User: The target is a bacterial replication protein.

Target sequence: MSSYEYQSVMNNTKWQEIRNAMNDCSINTIWRIQNFKTKYISNWDGDWFYHFKGNYKSIEWLEIKIENLEEKDQLINILRTINVPGEAKGDVIKVYGYVQNSNSVNYL

Starting nanobody, numbered sequentially: QVQLQESGGGLVQPGSSLRLSCAASGFTLREANLHWVRQAPGKGPEWVSSIKAGSGNTNYATSVKGRFSISRDNPSKTLYLQMNSLRPEDSAVYYCAAFPKVRVGGGTETKGYRGQGTQVTVSS

Here is the predicted structure of the unmutated complex.
């Protein structure tokens, strides 16, 4: 899949802000990522600080899973202050690192 | 200075229980996010469980949910992992990890620390 069909919609600063916010908040979350080039999807991981660090340009998307749906609105509010492209589907929030050029970019 | 030391591993049969301990010093346990991570030979690190700073909310990997229990004892500065119904696939070196806020110059920052690990082997 050629890179001219996709656009990058995140930067290292916003990924770092997500890392810090998820690590510092009281909400239990787990995350996984898809690698943009290889399409490999990581296992779910609860370690934001040690494991969600660096290599941000490789992230096609990040999924954040919520254990307690009552905390979903609070989590969305945290992510809104960072202003990230993404969508919420049930107990999962997806943050896009890349989107196809033909698609509109939705923000949380 | 921050130190973490795991203990309680060993060789056990399938279906057995073990309780891992992580002795912590150099920070306030309640104020750090705390994790158990494991690594089997030939595999990358696998997150097992977490307990959040302050609230004490717990979370578990799907592969261990219902069998493992994370807890902390703030007075004794010890993090625990109770492992029940152990399976051969649980065999790994288990590490505790802590993310305290520490002083750096004129401010504070969060730093990550991990112990040297304790071996758990589940084999008949």
């Amino acid at each position: 899949m050629s890179s001219y069909e996709y656009q990058s919609v995140m930067n290292n600063t916003k990924w770092q802000e997500i890392r810090n916010a998820m690590n510092d908040c009281s909400i239990n979350t787990i995350w996984r990522i898809q690698n943009f080039k290889t399409k490999y999807i990581s296992n779910w991981d609860g370690d934001w600080f040690y494991h969600f660090k660096g290599n941000y340009k490789s992230i096609e998307w990040l999924e954040i899973k919520i254990e307690n749906l009552e905390e979903k609105d609070q989590l969305i509010n945290i992510l809104r202050t960072i202003n990230v492209p993404g969508e919420a589907k049930g107990d999962v929030i997806k943050v896009y690192g890349y989107v196809q050029n033909s698609n509109s970019v939705n923000y949380l | 200075q921050v130190q973490l030391q795991e203990s309680g591993g060993g060789l056990v049969q399938p279906g057995s229980s073990l309780r891992l301990s992580c002795a912590a010093s150099g920070f306030t346990l309640r104020e750090a996010n705390l994790h158990w991570v494991r690594q089997a030979p030939g595999k990358g690190p696998e997150w097992v469980s977490s307990i959040k700073a302050g609230s004490g909310n717990t979370n578990y990997a799907t592969s261990v949910k219902g069998r493992f229990s994370i807890s902390r004892d703030n007075p004794s500065k010890t993090l625990y992992l109770q492992m029940n119904s152990l399976r051969p696939e649980d065999s790994a070196v288990y590490y505790c990890a802590a993310f305290p806020k520490v002083r750096v110059g004129g401010g504070t920052e969060t730093k990550g620390y991990r112990g040297q690990g304790t071996q758990v082997t589940v084999s008949s």

Expert: All structures and binding outcomes here are computed predictions, not measurements.

User: In the first round, is the binder's Phe99Asn variant predicted to bind more strongly?

Expert: Yes, it is predicted to bind far more strongly and becomes the current lead. The starting design has no reliable pose, whereas Asn99, in CDR3, rests against target Phe49. The smaller, polar side chain may let the loop settle.

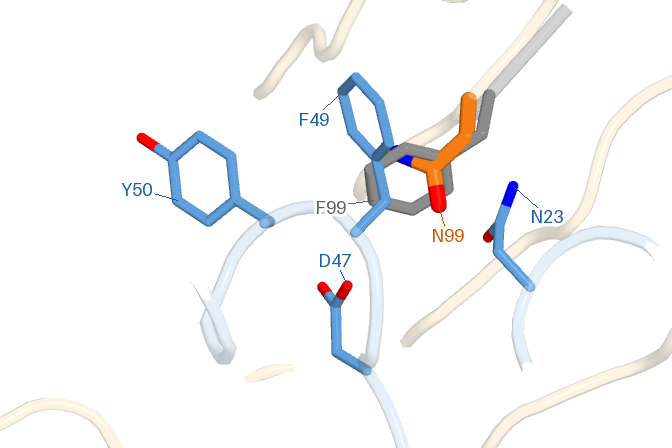
Phe99Asn, with the old side chain gray, the new one orange, and target Asn23, Asp47, Phe49 and Tyr50 blue. Dashes in these pictures mark polar contacts in a single prediction; the text counts only contacts that most of the models share.

User: What happens to affinity when Lys111Glu is introduced?

Expert: Predicted affinity holds steady, so Lys111 stays. Either side chain at this CDR3 position only grazes target Phe49, suggesting that its charge matters little.

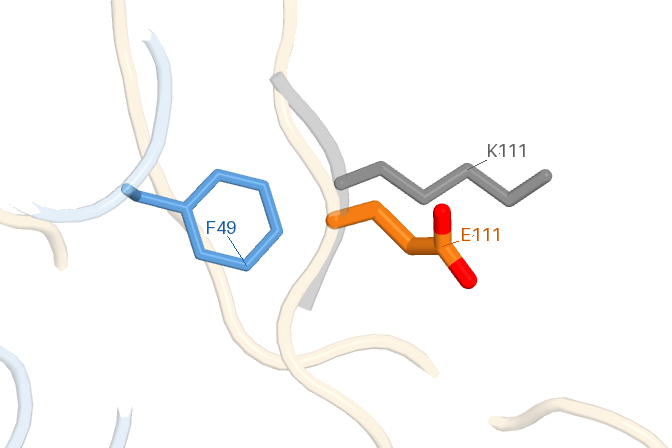
Lys111Glu beside target Phe49.

User: Could Asn33Lys give the binder a tighter hold?

Expert: No, the modelled hold is far looser. Asn33, in CDR1, hydrogen-bonds to the backbone and side chain of target Asn23. With lysine, no dependable pose emerges, perhaps because a long, charged chain cannot replace the compact amide.

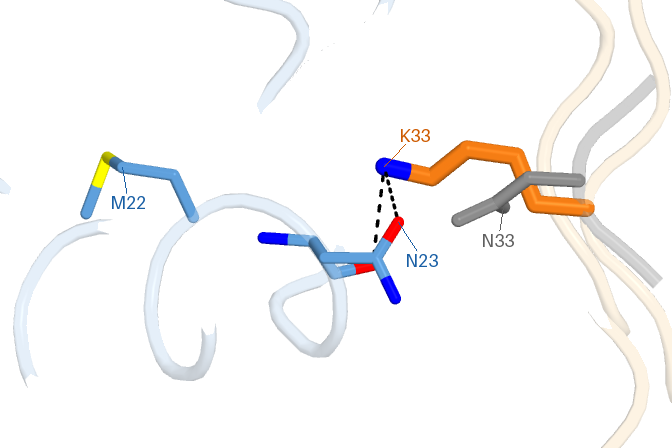
Asn33Lys near target Met22 and Asn23.

User: Would ordering Arg30Tyr give me a better binder?

Expert: No, an equivalent one is expected, so Arg30 stays. Neither residue at this CDR1 position keeps consistent contact with the target.

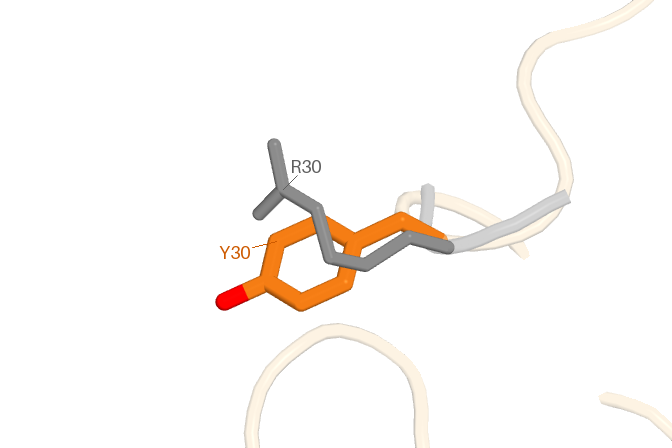
Arg30Tyr, with no target residue close enough to show.

User: How does Lys52Gly+Thr110Leu+Lys111Phe stack up against the current lead?

Expert: It is ahead in predicted binding and becomes the current lead. In CDR2, Lys52 hydrogen-bonds to the backbone of target Met22, Asn23 and Cys25, while Gly52 just brushes target Ser26 and Asn28. Binder Ala53 gains a backbone-to-backbone hydrogen bond with target Ser26, and binder Asn33 trades its bond to the side chain of target Asn23 for one to the Cys25 backbone.

In CDR3, position 110 shifts from target Phe49 to Asn23 and Asp24, and position 111 still grazes Phe49. Removing the Lys52 side chain may let CDR2 approach more closely, but this round cannot separate the edits.

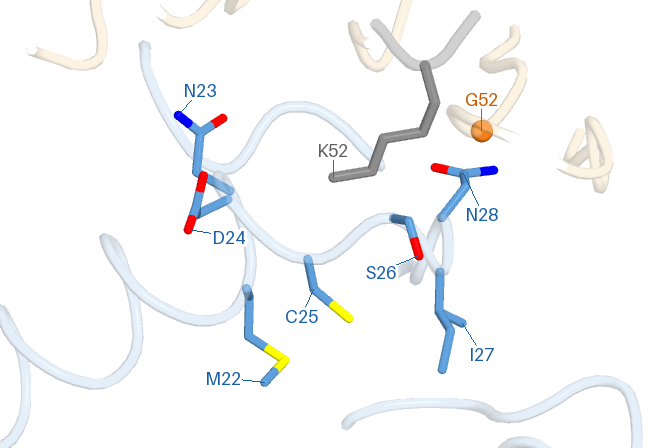
Lys52Gly beside the target stretch from Met22 to Asn28.

User: Is Asn57Tyr predicted to bind more strongly?

Expert: No, it is predicted to bind far more weakly. Asn57, in CDR2, lies against target Asn28 and hydrogen-bonds to its backbone. The tyrosine variant has no reliable pose, possibly because the ring is too bulky there.

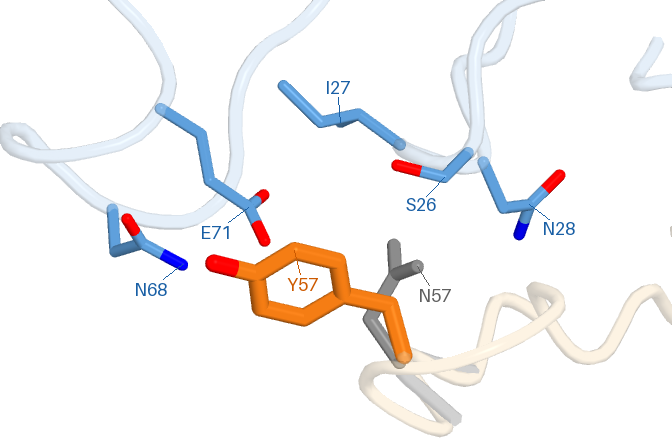
Asn57Tyr laid onto the earlier design's pose, near target Ser26, Ile27, Asn28, Asn68 and Glu71.

User: What happens to affinity with Asn59Ser+Asn99His+Phe111Tyr?

Expert: Computed affinity falls, so none is kept. Binder Asn59 hydrogen-bonds to the backbone of target Asn28 and touches Ile30, while serine meets target Glu67 instead. Position 99 moves from target Asn23 to Phe49, and position 111 stays marginal. The bond between binder Ala53 and target Ser26 also disappears. A disturbed CDR2 is a plausible cause, though no single edit can be blamed.

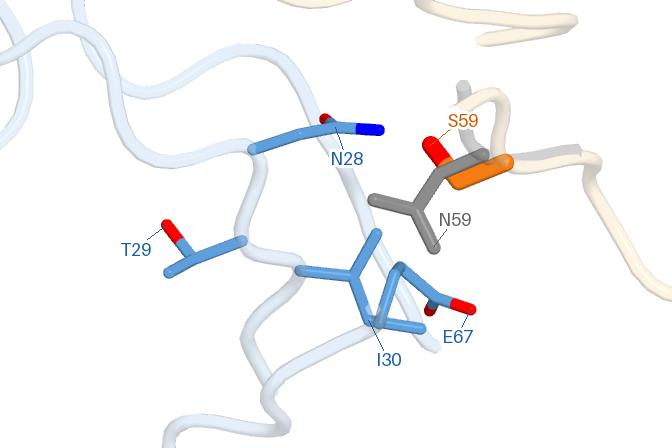
Asn59Ser with target Asn28, Thr29, Ile30 and Glu67.

User: Could Tyr113His tighten the hold?

Expert: No, the predicted hold stays similar, and Tyr113 remains. Its backbone hydrogen-bonds to target Tyr50, which histidine only skims, so that CDR3 bond seems dispensable.

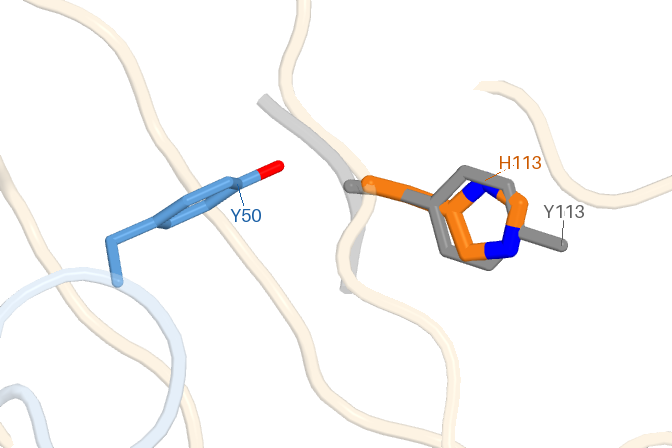
Tyr113His beside target Tyr50.

User: Would ordering Leu110Thr give me a better binder than I have now?

Expert: Yes, a better binder is predicted, and this reversion becomes the current lead. Leucine leans on target Asn23 and Asp24, whereas threonine hydrogen-bonds to Asp24. A small polar residue probably suits this polar patch better than a greasy one.

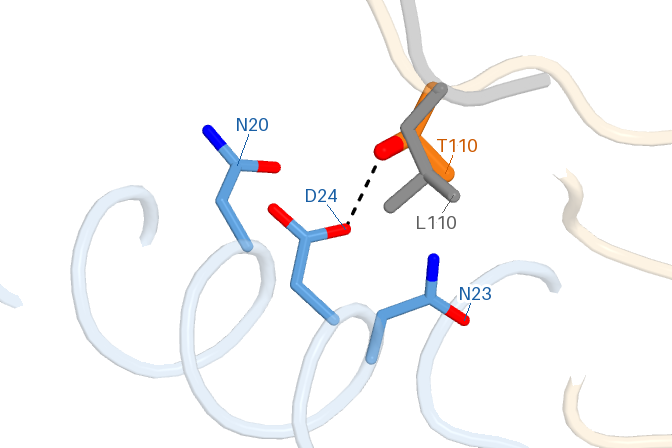
Leu110Thr near target Asn20, Asn23 and Asp24.

User: How does Ala53Arg compare with the current lead?

Expert: It is far behind in modelled binding. Ala53 nestles against target Ser26, their backbones hydrogen-bonded. Arginine instead bonds to the backbone of target Asn23, Asp24 and Cys25, and binder Asn33 loses its bond to Cys25. The new bonds apparently cannot make up for the lost close fit.

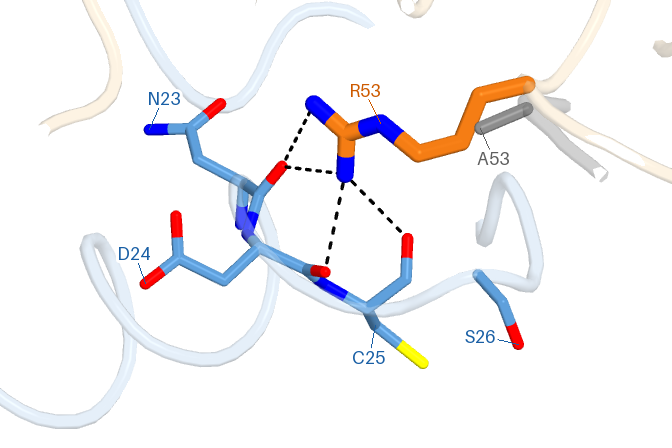
Ala53Arg with target Asn23, Asp24, Cys25 and Ser26.

User: Is Gly112Asp predicted to bind more strongly?

Expert: No, the prediction is weaker binding. Aspartate presses against target Phe49, and the backbones of binder positions 112 and 113 lose their hydrogen bonds to target Tyr50. A carboxylate may be a poor neighbor for this aromatic patch, or the loop may need glycine's flexibility.

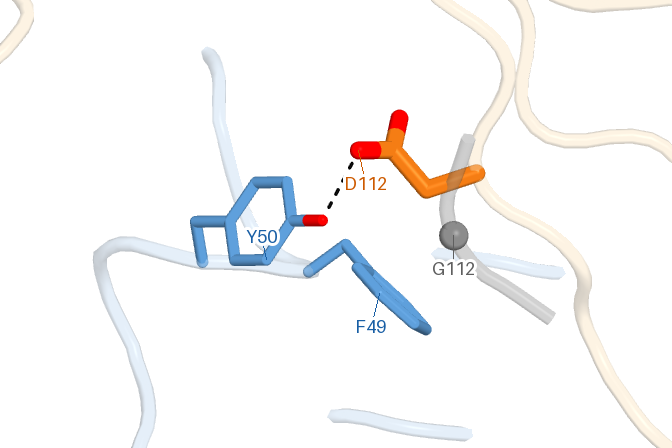
Gly112Asp beside target Phe49 and Tyr50.

User: What happens to affinity when Phe111Lys is introduced?

Expert: Predicted affinity rises, making this reversion the current lead. Both residues hardly reach target Phe49, so local contacts don't explain the gain. Elsewhere, binder Asn57 adds hydrogen bonds to target Asn28, and the backbone of framework Pro45 bonds to target His51, while binder Gly112 and Tyr113 lose their bonds to target Tyr50. The benefit may come from that rearrangement.

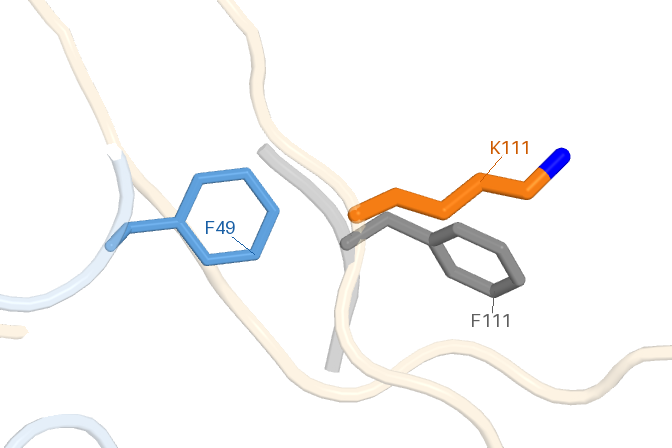
Phe111Lys beside target Phe49.

User: Could Gly112Pro give a tighter hold?

Expert: No, a looser hold is computed. Glycine brushes target Phe49 and Tyr50, while proline sits against Phe49. Binder Ser50 and Asn57 give up some contact with target Asn28, as does binder Trp47 with target Asp47. Since aspartate also falls short, glycine's smallness or flexibility may be what counts.

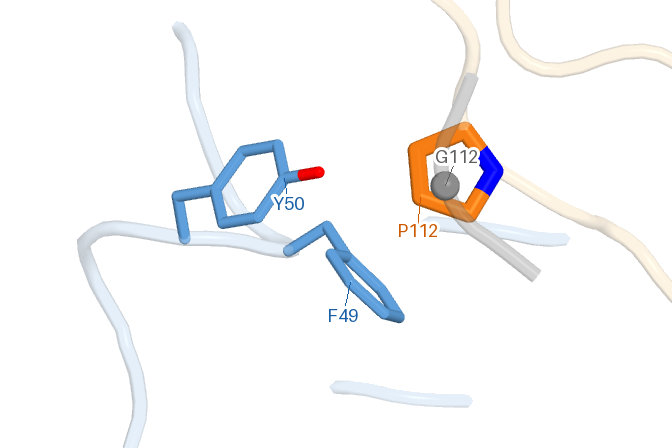
Gly112Pro near target Phe49 and Tyr50.

User: Would ordering Ser50Tyr give me a better binder?

Expert: No, a far worse one is expected. Either residue at this CDR2 position touches target Asn28, but with tyrosine, binder Asn33, Pro45 and Ala53 lose their hydrogen bonds to target Cys25, His51 and Ser26, respectively. The ring probably wedges the surfaces out of alignment.

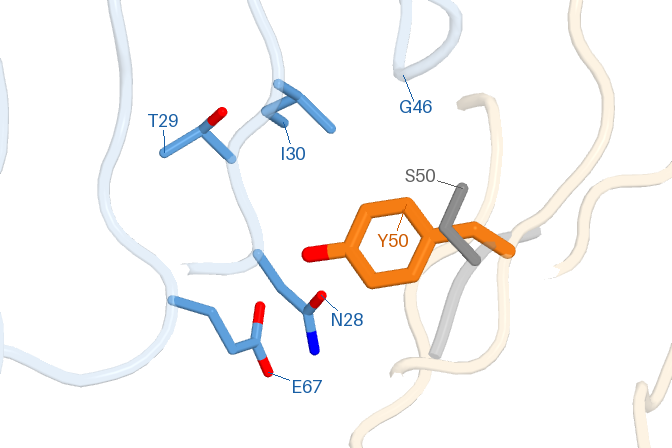
Ser50Tyr with target Asn28, Thr29, Ile30, Gly46 and Glu67.

User: How does Asn57Ser stack up against the current lead?

Expert: Its predicted binding is far behind. Asn57 hydrogen-bonds to target Asn28 through both backbone and side chain, and serine keeps only the bond from its own backbone. Binder Ser50, Ala53 and Asn59 lose contacts too. With tyrosine also faring badly, the site seems to need asparagine's reach and amide.

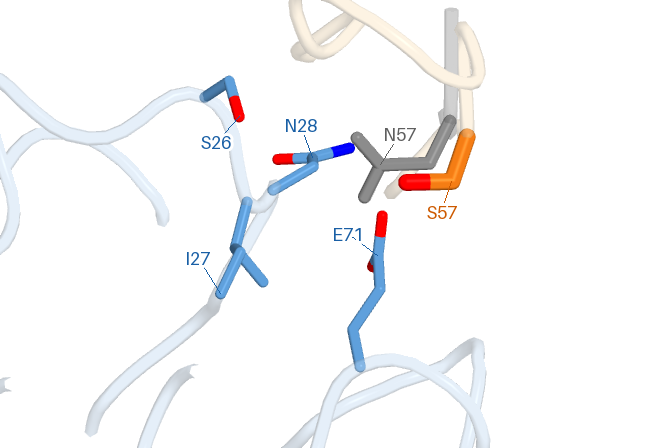
Asn57Ser near target Ser26, Ile27, Asn28 and Glu71.

User: Is Thr110Asn predicted to bind more strongly?

Expert: No, it is predicted to be comparable, so threonine stays. In the current lead, Thr110 rests on target Phe49. Asparagine keeps that contact and adds a hydrogen bond to target Asp24, without evident benefit.

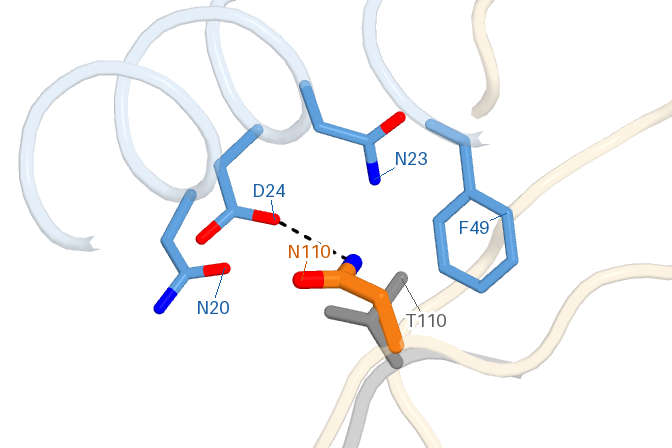
Thr110Asn with target Asn20, Asn23, Asp24 and Phe49.

User: What happens to affinity with Thr110Gln?

Expert: Modelled affinity falls. Glutamine leaves target Phe49 to hydrogen-bond with Asn23 and Asp24, while binder Asn57 and Pro45 lose bonds to target Asn28 and His51, respectively. Like leucine, it may be too large, nudging the binder off more useful contacts.

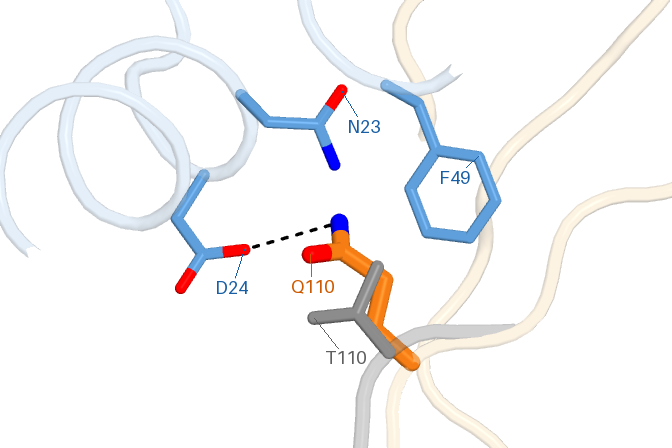
Thr110Gln near target Asn23, Asp24 and Phe49.

User: Which design is best overall, and what does this target want?

Expert: The best carries Phe99Asn+Lys52Gly and is predicted to bind far better than the start. With positions 110 and 111 restored, Lys52Gly alone accounts for its advantage over the first round's design.

Final sequence: QVQLQESGGGLVQPGSSLRLSCAASGFTLREANLHWVRQAPGKGPEWVSSIGAGSGNTNYATSVKGRFSISRDNPSKTLYLQMNSLRPEDSAVYYCAANPKVRVGGGTETKGYRGQGTQVTVSS

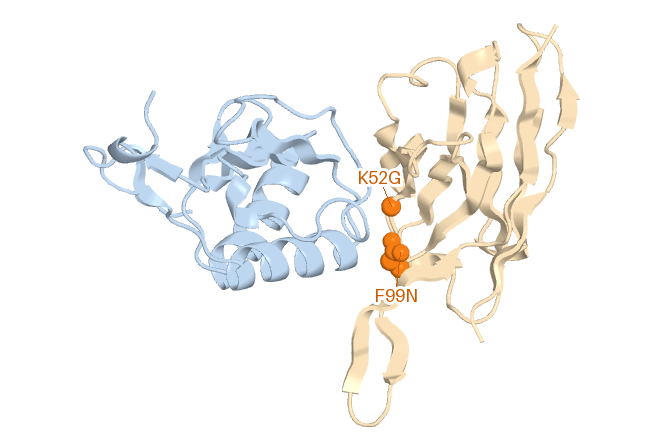
The final complex, target pale blue and binder pale orange, with the Phe99Asn and Lys52Gly changes as orange spheres.

The predictions favor a close, polar fit against the target loop from Cys25 to Ile30. Binder Asn57 and Asn59 hydrogen-bond to target Asn28, and binder Asn33 to the backbone of target Cys25. Small residues at binder positions 50, 52 and 53 seem to leave room for backbone pairing with target Ser26.

Around this core, framework Trp47 covers target Ile30 and Asp45 through Asp47, and the backbone of binder Pro45 bonds to target His51. Binder Lys101 forms a salt bridge with target Asp24, though no edit tests these three positions. In CDR3, the predictions favor asparagine at 99 and threonine or asparagine at 110, both against target Phe49, with lysine over phenylalanine at 111 and glycine at 112.

They disfavor long or bulky side chains at binder positions 33, 50, 52, 53 and 57, shortening Asn57, and leucine or glutamine at 110. Extra hydrogen bonds bring no predicted gain when they cost the fit around target Ser26 and Asn28.